# Mutating a nanobody against an HPt domain

The starting design was a 115-residue nanobody modelled against an HPt domain-containing protein from an unclassified Christiangramia.

Target: MLKSPNLDYIKQLSGGDKDFERKIITIIKKELPVEIQSYKKNISAREFEKAAENIHKIKHKIGIFQMEEAYKLAIDYEEALREKEDRYKEKFEIYLGQLKSFVESCEI

Starting nanobody: EVQLVESGGGLVQTGDSLRLSCAASGSSVIIPGMAWFRQAPGKQRELVARVNARGRAEYADFAKVRFTISRDTAKQTVYLQMSSLRPEDTAVYYCAVPLYFKTYWGQGTQVTVSS

Modelled complex:
């Protein structure tokens, strides 16, 4: 059963400080589009080690928003990419779309 | 993955002080909190203190007066200053870091307080 993305981890991290929450979300809104664009560029060019570095960063954002099944897949995808294999690409990119949509929906 | 390395344990006498350290390595992400737990022989592991990313500390009742937790966020290191140690503080002290969906644990450092 897929868990919906949520802000529980950010609330725990902030200890209830709303300004701190907004700062974290603002940083993620700025960083995520750049990381996705870099990932898509690297995977299409078959630069698998660079794509793995992209997945490494994106997976931590997946974790921040509590997407546990996506996080487990991202671990496997990063490892596969470092072995020059892209076998999890299609499923990962579905989760990536979910992450992108959730982050865009977050109010500052 | 996060690796945790505890240090600072040892054999001390009643009334002594010890400072425990735990360094977290292998991760570049913001860790929401770091904690110390302890486990005495024959007992369950129990929370001693935790500190969040903003430096706010919480203590078990037995620790509130005698123990101080702090962290150095730049070094990703947590400390436990233990004062006025008593024989009942004898335990293995564990560092713990919750990250996303899993709690990472160190191997522990023994603290033994003799009378």
């Amino acid at each position: 059963m897929l868990k919906s993305p949520n802000l529980d981890y950010i609330k725990q991290l902030s200890g209830g400080d709303k300004d701190f929450e907004r700062k974290i979300i603002t940083i993620i809104k700025k960083e995520l589009p750049v990381e996705i664009q870099s990932y898509k560029k690297n995977i299409s060019a078959r630069e698998f080690e660079k794509a793995a570095e992209n997945i490494h960063k994106i997976k931590h954002k997946i974790g921040i928003f509590q997407m546990e099944e996506a996080y487990k897949l991202a671990i496997d995808y990063e490892e596969a990419l470092r072995e020059k294999e892209d076998r999890y690409k299609e499923k990962f990119e579905i989760y990536l779309g979910q992450l992108k949509s959730f982050v865009e929906s977050c109010e500052i | 993955e996060v690796q945790l390395v505890e240090s600072g344990g040892g054999l001390v006498q009643t009334g002594d002080s010890l400072r425990l350290s735990c360094a977290a390595s292998g991760s570049s992400v913001i860790i929401p909190g770091m904690a110390w737990f302890r486990q005495a022989p024959g007992k369950q592991r129990e929370l001693v203190a935790r500190v969040n990313a903003r430096g706010r500390a919480e203590y078990a009742d037995f620790a509130k007066v005698r123990f101080t937790i702090s962290r150095d966020t730049a070094k990703q290191t947590v400390y436990l200053q233990m004062s006025s140690l008593r024989p009942e503080d004898t335990a293995v002290y564990y560092c713990a870091v919750p990250l996303y969906f899993k709690t990472y644990w160190g191997q522990g450092t023994q603290v033994t307080v003799s009378s």

Residues are numbered sequentially along each chain, not by an antibody scheme. All structures and effects were computed, and none was measured experimentally.

The nanobody sat on a mostly helical surface. In CDR1, Val29 lay against target His60, while Ile30 and Pro32 met target Tyr9 and Leu13. In CDR2, Ala53 touched target Leu13, and Arg54 formed a salt bridge with target Asp17 and rested on Phe20. In CDR3, Tyr100 hydrogen-bonded to target His60 and packed against it and Tyr9, Gly63, Ile64 and Tyr71. Its neighbor Phe101 covered target Gly63, Gln66, Met67, Glu68 and Tyr71.

Each variant was made from, and compared with, the best nanobody so far, called the working design.

## Variant 1

With phenylalanine in place of Ile31, isoleucine in place of Gly33 and leucine in place of Phe101, the nanobody was predicted to bind more weakly. No reliable pose emerged. Of the original residues, only Phe101 had made substantial contact, but the mutations could not be judged separately.

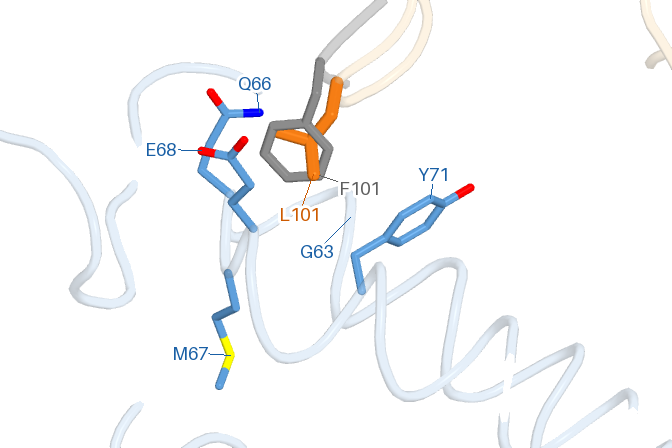
Leucine in place of Phe101 near target Gln66, Met67 and Tyr71, with the old side chain gray, the new one orange and target residues blue. Only one of the repeated predictions is pictured each time, with dashes for its possible hydrogen bonds; a bond that most other predictions lack is treated as absent in the text.

## Variant 2

Asparagine in place of Arg56, arginine in place of Pro98 and glycine in place of Tyr100 together ranked lower. The pose became uncertain. Arg56 and Pro98 had only grazed the target, whereas glycine removed a ring central to the starting interface, a possible cause.

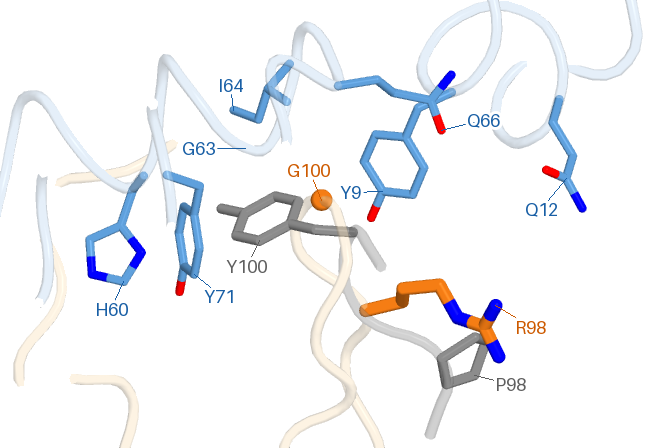
Glycine in place of Tyr100 and arginine in place of Pro98, with target Tyr9, Gln12, His60 and Ile64.

## Variant 3

Threonine in place of Phe101 was predicted to be damaging on its own. The complex could not be modelled with confidence. A short, polar side chain probably could not cover the patch from target Gly63 to Tyr71 as the phenyl ring had.

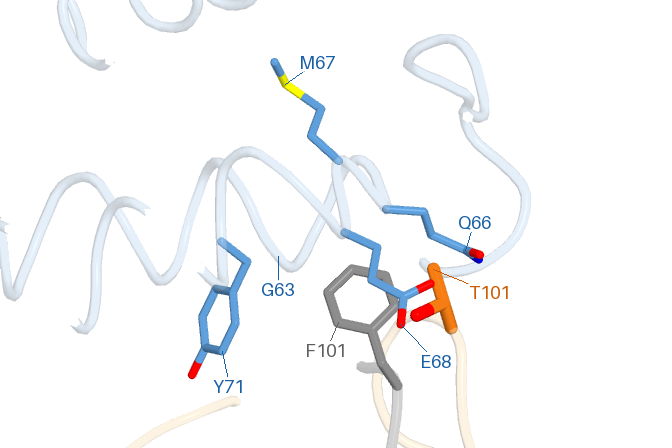
Threonine in place of Phe101, beside target Gly63, Met67 and Tyr71.

## Variant 4

Tryptophan in place of Tyr100 was computed to be unfavorable. It left no dependable pose, so aromatic character alone was not enough. The larger indole may have fitted poorly between target Tyr9, His60 and Ile64, or failed to reproduce the hydrogen bonds to His60.

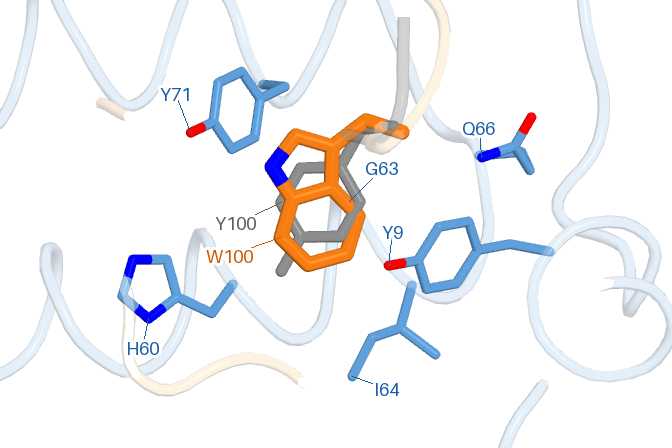
Tryptophan in place of Tyr100, among target Tyr9, His60 and Ile64.

## Variant 5

Aspartate in place of Phe101 was expected to reduce affinity. The nanobody had no settled position. Besides losing the ring's packing, it would have brought a negative charge near target Glu68, plausibly an added penalty.

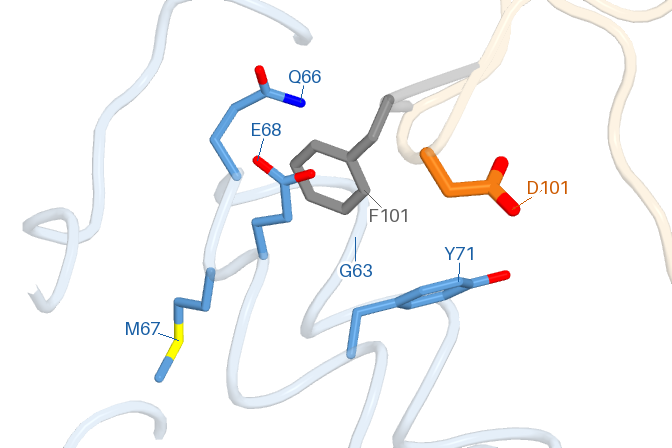
Aspartate in place of Phe101 near target Met67, Glu68 and Tyr71, with the variant laid onto the earlier pose.

## Variant 6

The pairing of isoleucine in place of Gly33 and glycine in place of Tyr100 ranked lower. Its pose was unreliable. Gly33 had made no consistent contact, and adding bulk there apparently did not make up for the tyrosine's packing and hydrogen bonds.

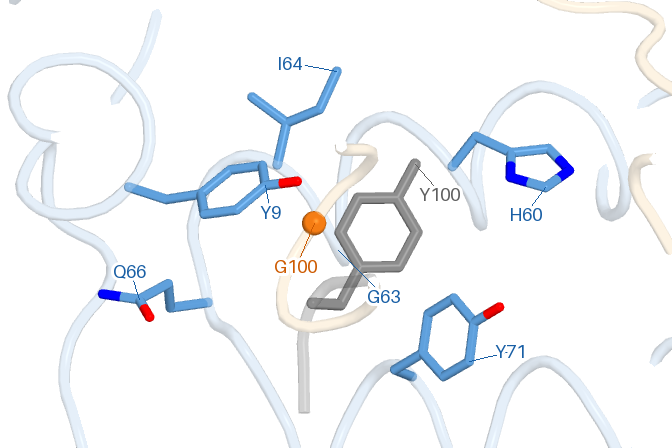
Glycine in place of Tyr100, with target Tyr9, His60 and Ile64.

## Variant 7

A variant with phenylalanine in place of Pro98 and isoleucine in place of Phe101 was predicted to bind more weakly. No convincing complex formed. Isoleucine kept position 101 hydrophobic but lacked a flat face, while losing the proline, which had only brushed target Gln12, could have altered CDR3's shape.

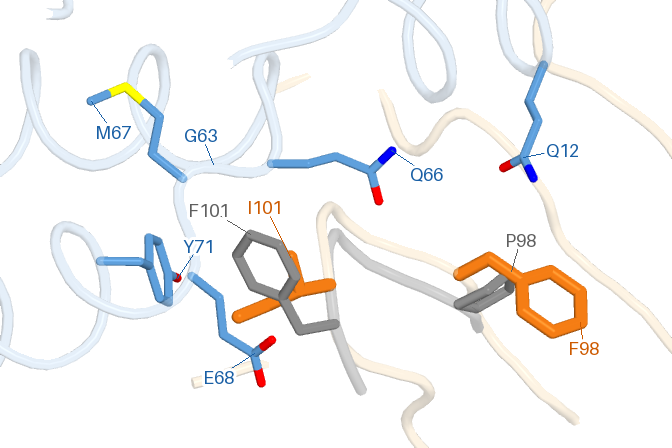
Isoleucine in place of Phe101 and phenylalanine in place of Pro98, with target Gln12, Met67 and Tyr71.

## Variant 8

Leucine in place of Pro32, arginine in place of Tyr100 and leucine in place of Phe101 were jointly computed to be unfavorable. Both CDR3 rings were gone, along with the proline that had rested on target Tyr9 and Leu13. Without a trustworthy pose, the cause stayed open.

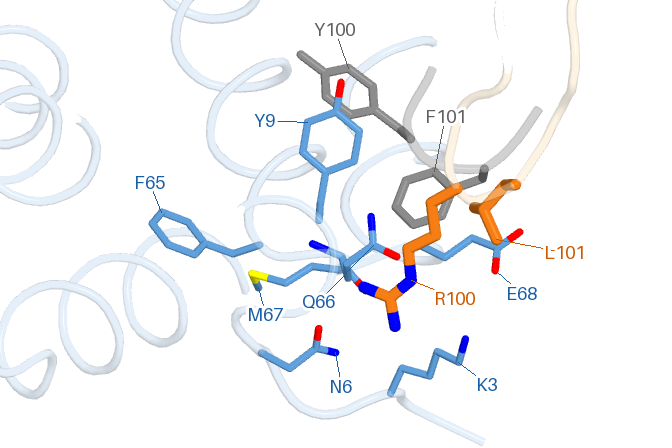
Arginine in place of Tyr100 and leucine in place of Phe101, laid onto the earlier pose near target Tyr9, Phe65 and Gln66.

## Variant 9

Affinity was expected to fall with arginine in place of Ala53, isoleucine in place of Arg54 and asparagine in place of Tyr100. The placement was uncertain. Isoleucine could not keep the salt bridge to target Asp17, arginine may have crowded target Leu13, and asparagine offered little of tyrosine's packing surface.

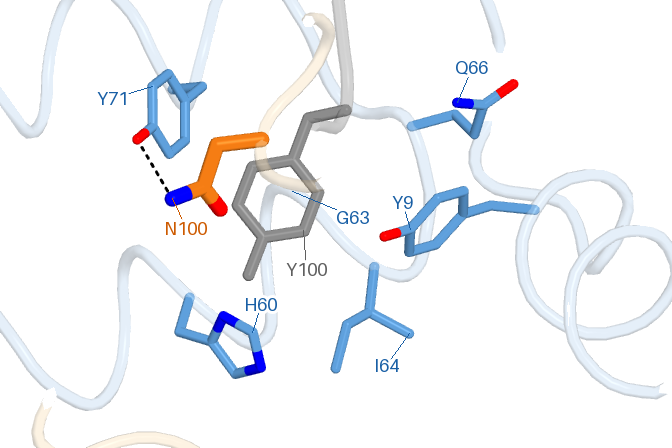
Asparagine in place of Tyr100, near target Tyr9, His60 and Ile64.

## Variant 10

Proline in place of both Val29 and Tyr100 was predicted to be damaging. No pose was well supported. Both original residues had touched target His60, and proline, which restricts the backbone and cannot donate a hydrogen bond, may also have distorted the loops.

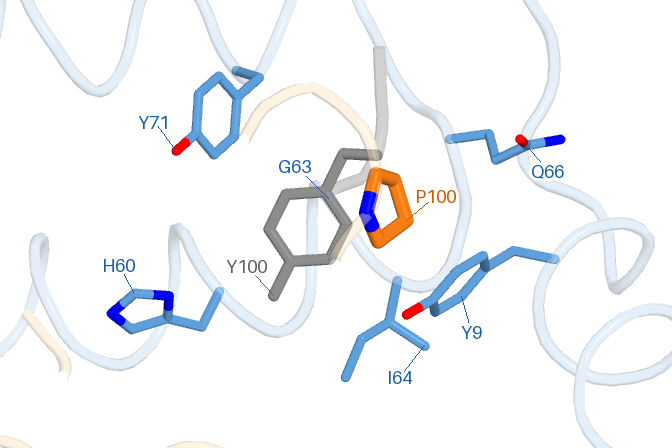
Proline in place of Tyr100, with target Tyr9, His60 and Ile64.

## Variant 11

With alanine in place of Pro32, isoleucine in place of Gly33 and arginine in place of Pro98, the nanobody was predicted to bind more tightly. It became the working design.

Ala32 kept the proline's packing on target Tyr9 and Leu13, reached Gln12 and hydrogen-bonded to Tyr9 through its backbone, perhaps using the amide hydrogen that proline lacks. Ile33 and Arg98 touched the target only lightly, and Arg54 gained packing on target Ser14. No single mutation could be credited.

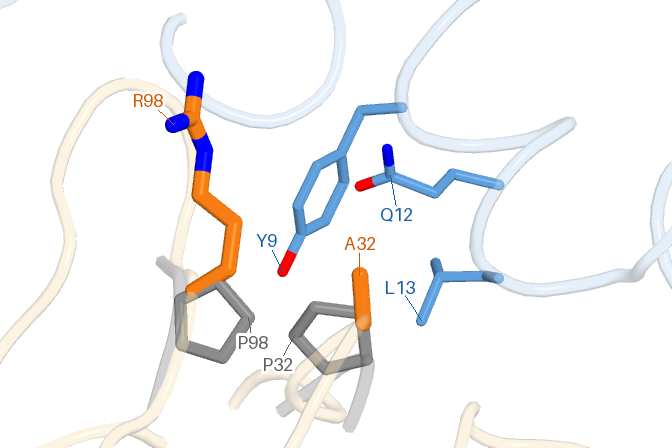
Alanine in place of Pro32 and arginine in place of Pro98, beside target Tyr9, Gln12 and Leu13.

## Variant 12

Phenylalanine in place of Ile31 together with glycine in place of Tyr100 ranked far higher. Both were carried into the working design.

The pose shifted. Ile31 had merely grazed target Tyr9 and Leu13, but Phe31 settled against a hydrophobic cluster of target Ile24, Ile27, Ile28 and Ile64, and its backbone hydrogen-bonded to Tyr9. Gly100 retained only light contact. Ser28 now packed on and hydrogen-bonded to target His60 as Val29 left it, and Ile30 moved from target Tyr9 and Leu13 to Ile27.

Each mutation had appeared earlier in lower-ranking combinations. Since Tyr100 had also packed on target Ile64, removing it may have made room for Phe31, although the mutations retained from variant 11 could also have mattered.

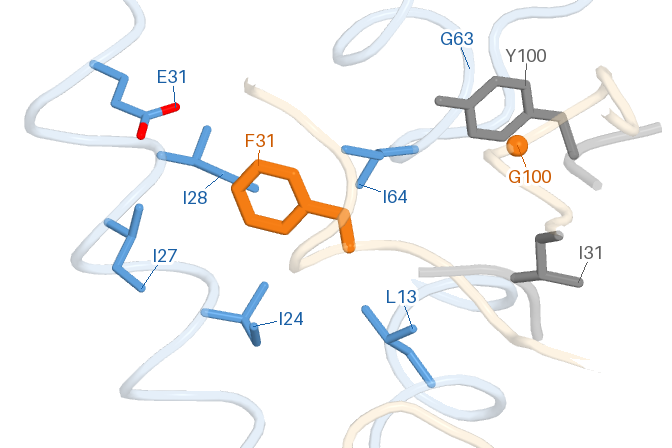
Glycine in place of Tyr100 and phenylalanine in place of Ile31, with target Ile24, Ile27, Ile28 and Ile64.

## Variant 13

Glutamate in place of Phe31, asparagine in place of Arg54 and leucine in place of Phe101 were predicted to be severely damaging together. Glu31 kept the backbone hydrogen bond to target Tyr9 but lost the isoleucine cluster, a poor setting for a charge. Asn54 hydrogen-bonded to the backbone of target Ser14 but gave up the Asp17 salt bridge, and Leu101 no longer packed on target Met67. Ser28 and Ile30 also lost their hold, and new contacts from Ile33 and Arg98 did not compensate.

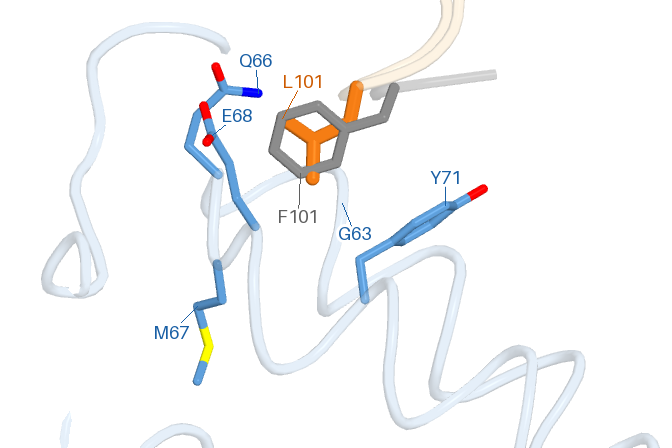
Leucine in place of Phe101, with target Gln66, Met67, Glu68 and Tyr71.

## Variant 14

Asparagine in place of Arg56, this time alone, was expected to enhance affinity. It joined the working design. The arginine had skimmed target Gly15, and the asparagine skimmed Ser14 and Gly15. Such faint contacts did not explain the gain.

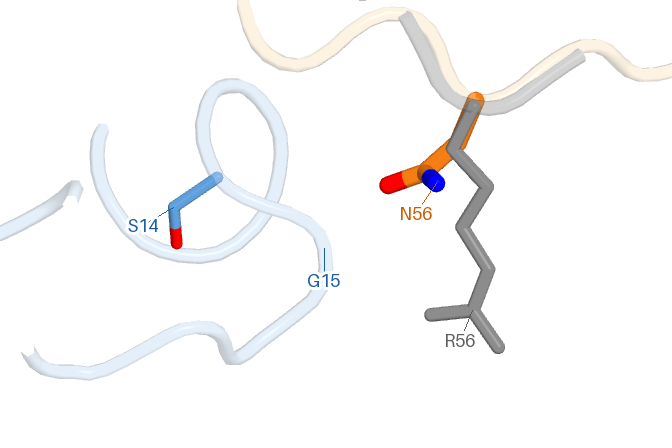
Asparagine in place of Arg56, next to target Ser14 and Gly15.

## Variant 15

The nanobody with leucine in place of Phe31 and valine in place of Arg98 was predicted to bind much more weakly. Leu31 still met target Ile24, Ile28 and Ile64, but lost Ile27 and the backbone hydrogen bond to Tyr9, suggesting that it filled the site less well than a ring. Val98 kept a backbone hydrogen bond to target Tyr9, but not the arginine's packing there or its hydrogen bond to Gln12. Either mutation could have been responsible.

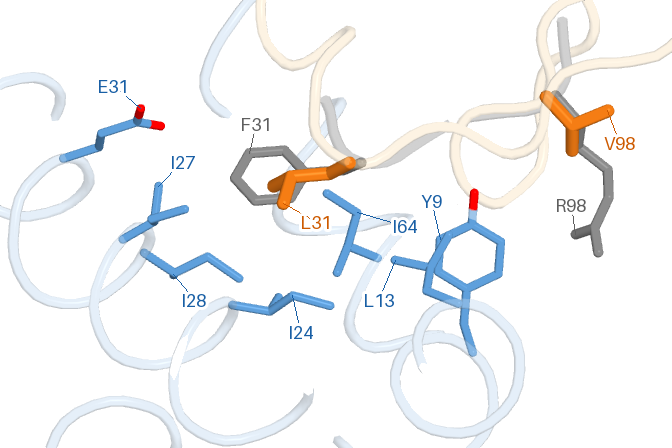
Leucine in place of Phe31 and valine in place of Arg98, with target Tyr9, Ile24, Ile27 and Ile64.

## Variant 16

Serine in place of Phe31, lysine in place of Arg54 and valine in place of Leu99 ranked far lower as a set. No credible pose remained. Serine was probably too small and polar for the target's isoleucine cluster. Lysine preserved the charge that had paired with target Asp17, while valine shortened a side chain that had rested on target His60.

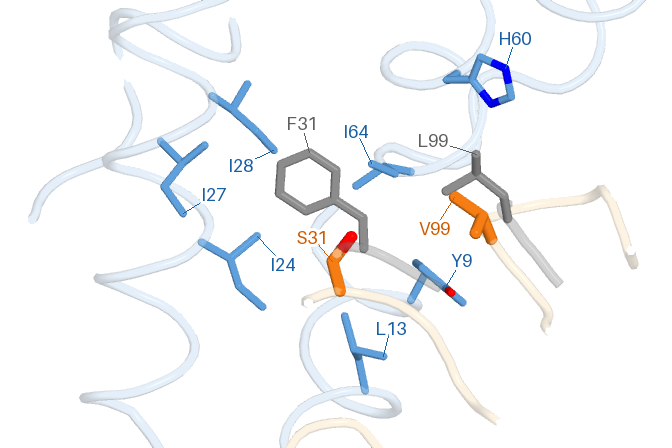
Serine in place of Phe31 and valine in place of Leu99, with target Ile24, Ile27, His60 and Ile64.

## Variant 17

Combining leucine in place of Phe31, lysine in place of Ala32 and alanine in place of Phe101 was computed to be highly unfavorable. The pose was indeterminate. Removing both rings probably weakened separate packing sites at once, and lysine added bulk and charge where alanine had lightly touched target Tyr9 and Leu13.

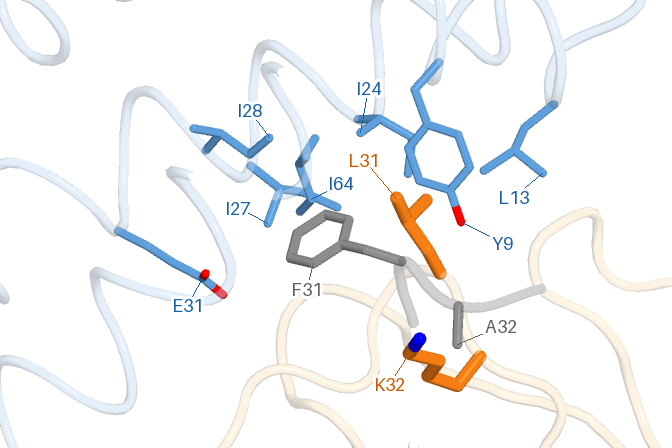
Leucine in place of Phe31 and lysine in place of Ala32, near target Tyr9, Leu13, Ile27 and Ile64.

## Variant 18

Valine in place of Ile30, lysine in place of Ile33 and arginine in place of Tyr104 were expected to reduce affinity sharply. The nanobody could not be placed reliably. Ile30 had packed on target Ile27, Ile33 on target Tyr9 and Leu13, and Tyr104 had hydrogen-bonded to target His60. Positive charges may have suited the latter sites poorly.

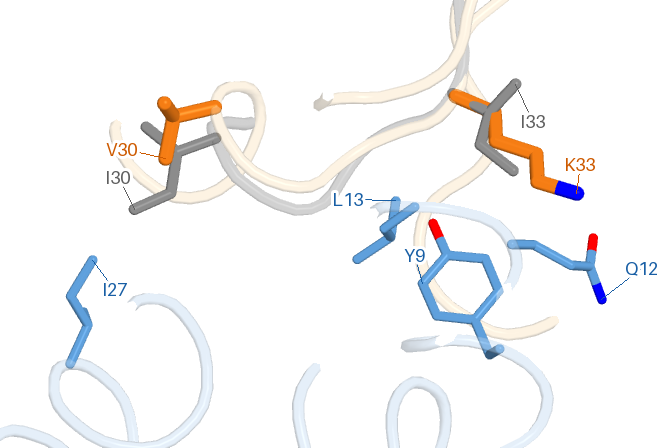
Lysine in place of Ile33 and valine in place of Ile30, laid onto the earlier pose near target Tyr9, Leu13 and Ile27.

## Variant 19

With aspartate in place of Ile30 and glycine in place of Arg54, predicted binding was much weaker. Asp30 made no lasting contact, consistent with a charge being unsuited to target Ile27. Gly54 only brushed target Leu13 and Phe20, losing the Asp17 salt bridge and the backbone hydrogen bond to Leu13. Farther away, hydrogen bonds from Gly100 to target Tyr9 and from Tyr104 to target His60 disappeared.

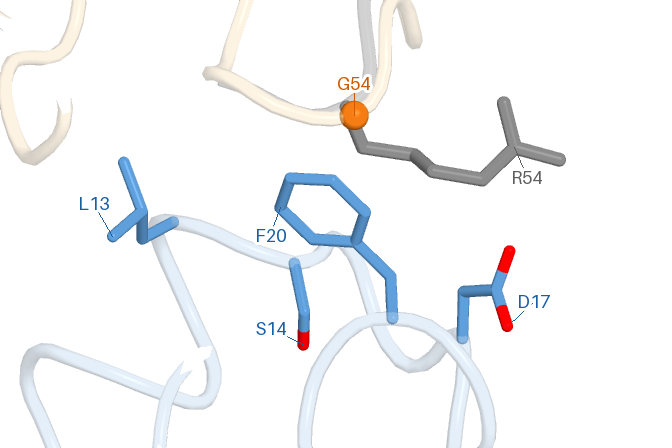
Glycine in place of Arg54, with target Leu13, Ser14, Asp17 and Phe20.

## The final design and what the target favors

Variant 14 was the best overall, ranking far above the start with a confidently predicted interface. It carried Phe31, Ala32, Ile33, Asn56, Arg98 and Gly100 as its mutations.

Final nanobody: EVQLVESGGGLVQTGDSLRLSCAASGSSVIFAIMAWFRQAPGKQRELVARVNARGNAEYADFAKVRFTISRDTAKQTVYLQMSSLRPEDTAVYYCAVRLGFKTYWGQGTQVTVSS

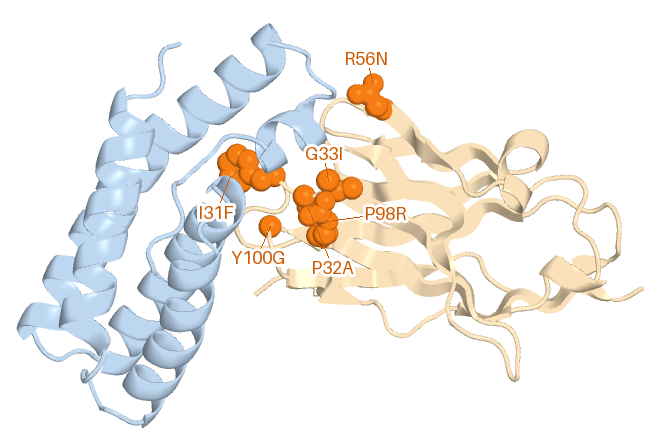
The final complex, with the target pale blue, the nanobody pale orange and side chains that differ from the start as orange spheres.

The predictions favored two aromatic anchors: binder Phe31 against target Ile24, Ile27, Ile28 and Ile64, and binder Phe101 across target Gly63, Gln66, Met67, Glu68 and Tyr71. Glycine at binder position 100 was favored only alongside Phe31, so those positions are best considered together.

Around the anchors, the models favored hydrophobic side chains at binder positions 30 and 33, facing target Ile27 and Tyr9/Leu13 respectively. They also favored Arg54 pairing with target Asp17, Arg98 spanning target Tyr9 and Gln12, and asparagine at peripheral position 56. Binder Ser28, Leu99 and Tyr104 held target His60, while backbone hydrogen bonds engaged target Tyr9 and Leu13.

The predictions argued against shrinking either anchor, putting charges on the hydrophobic patches or giving up the salt bridge. That evidence was firmest for Phe101, whose replacements were tested singly; the rest came from combined mutations.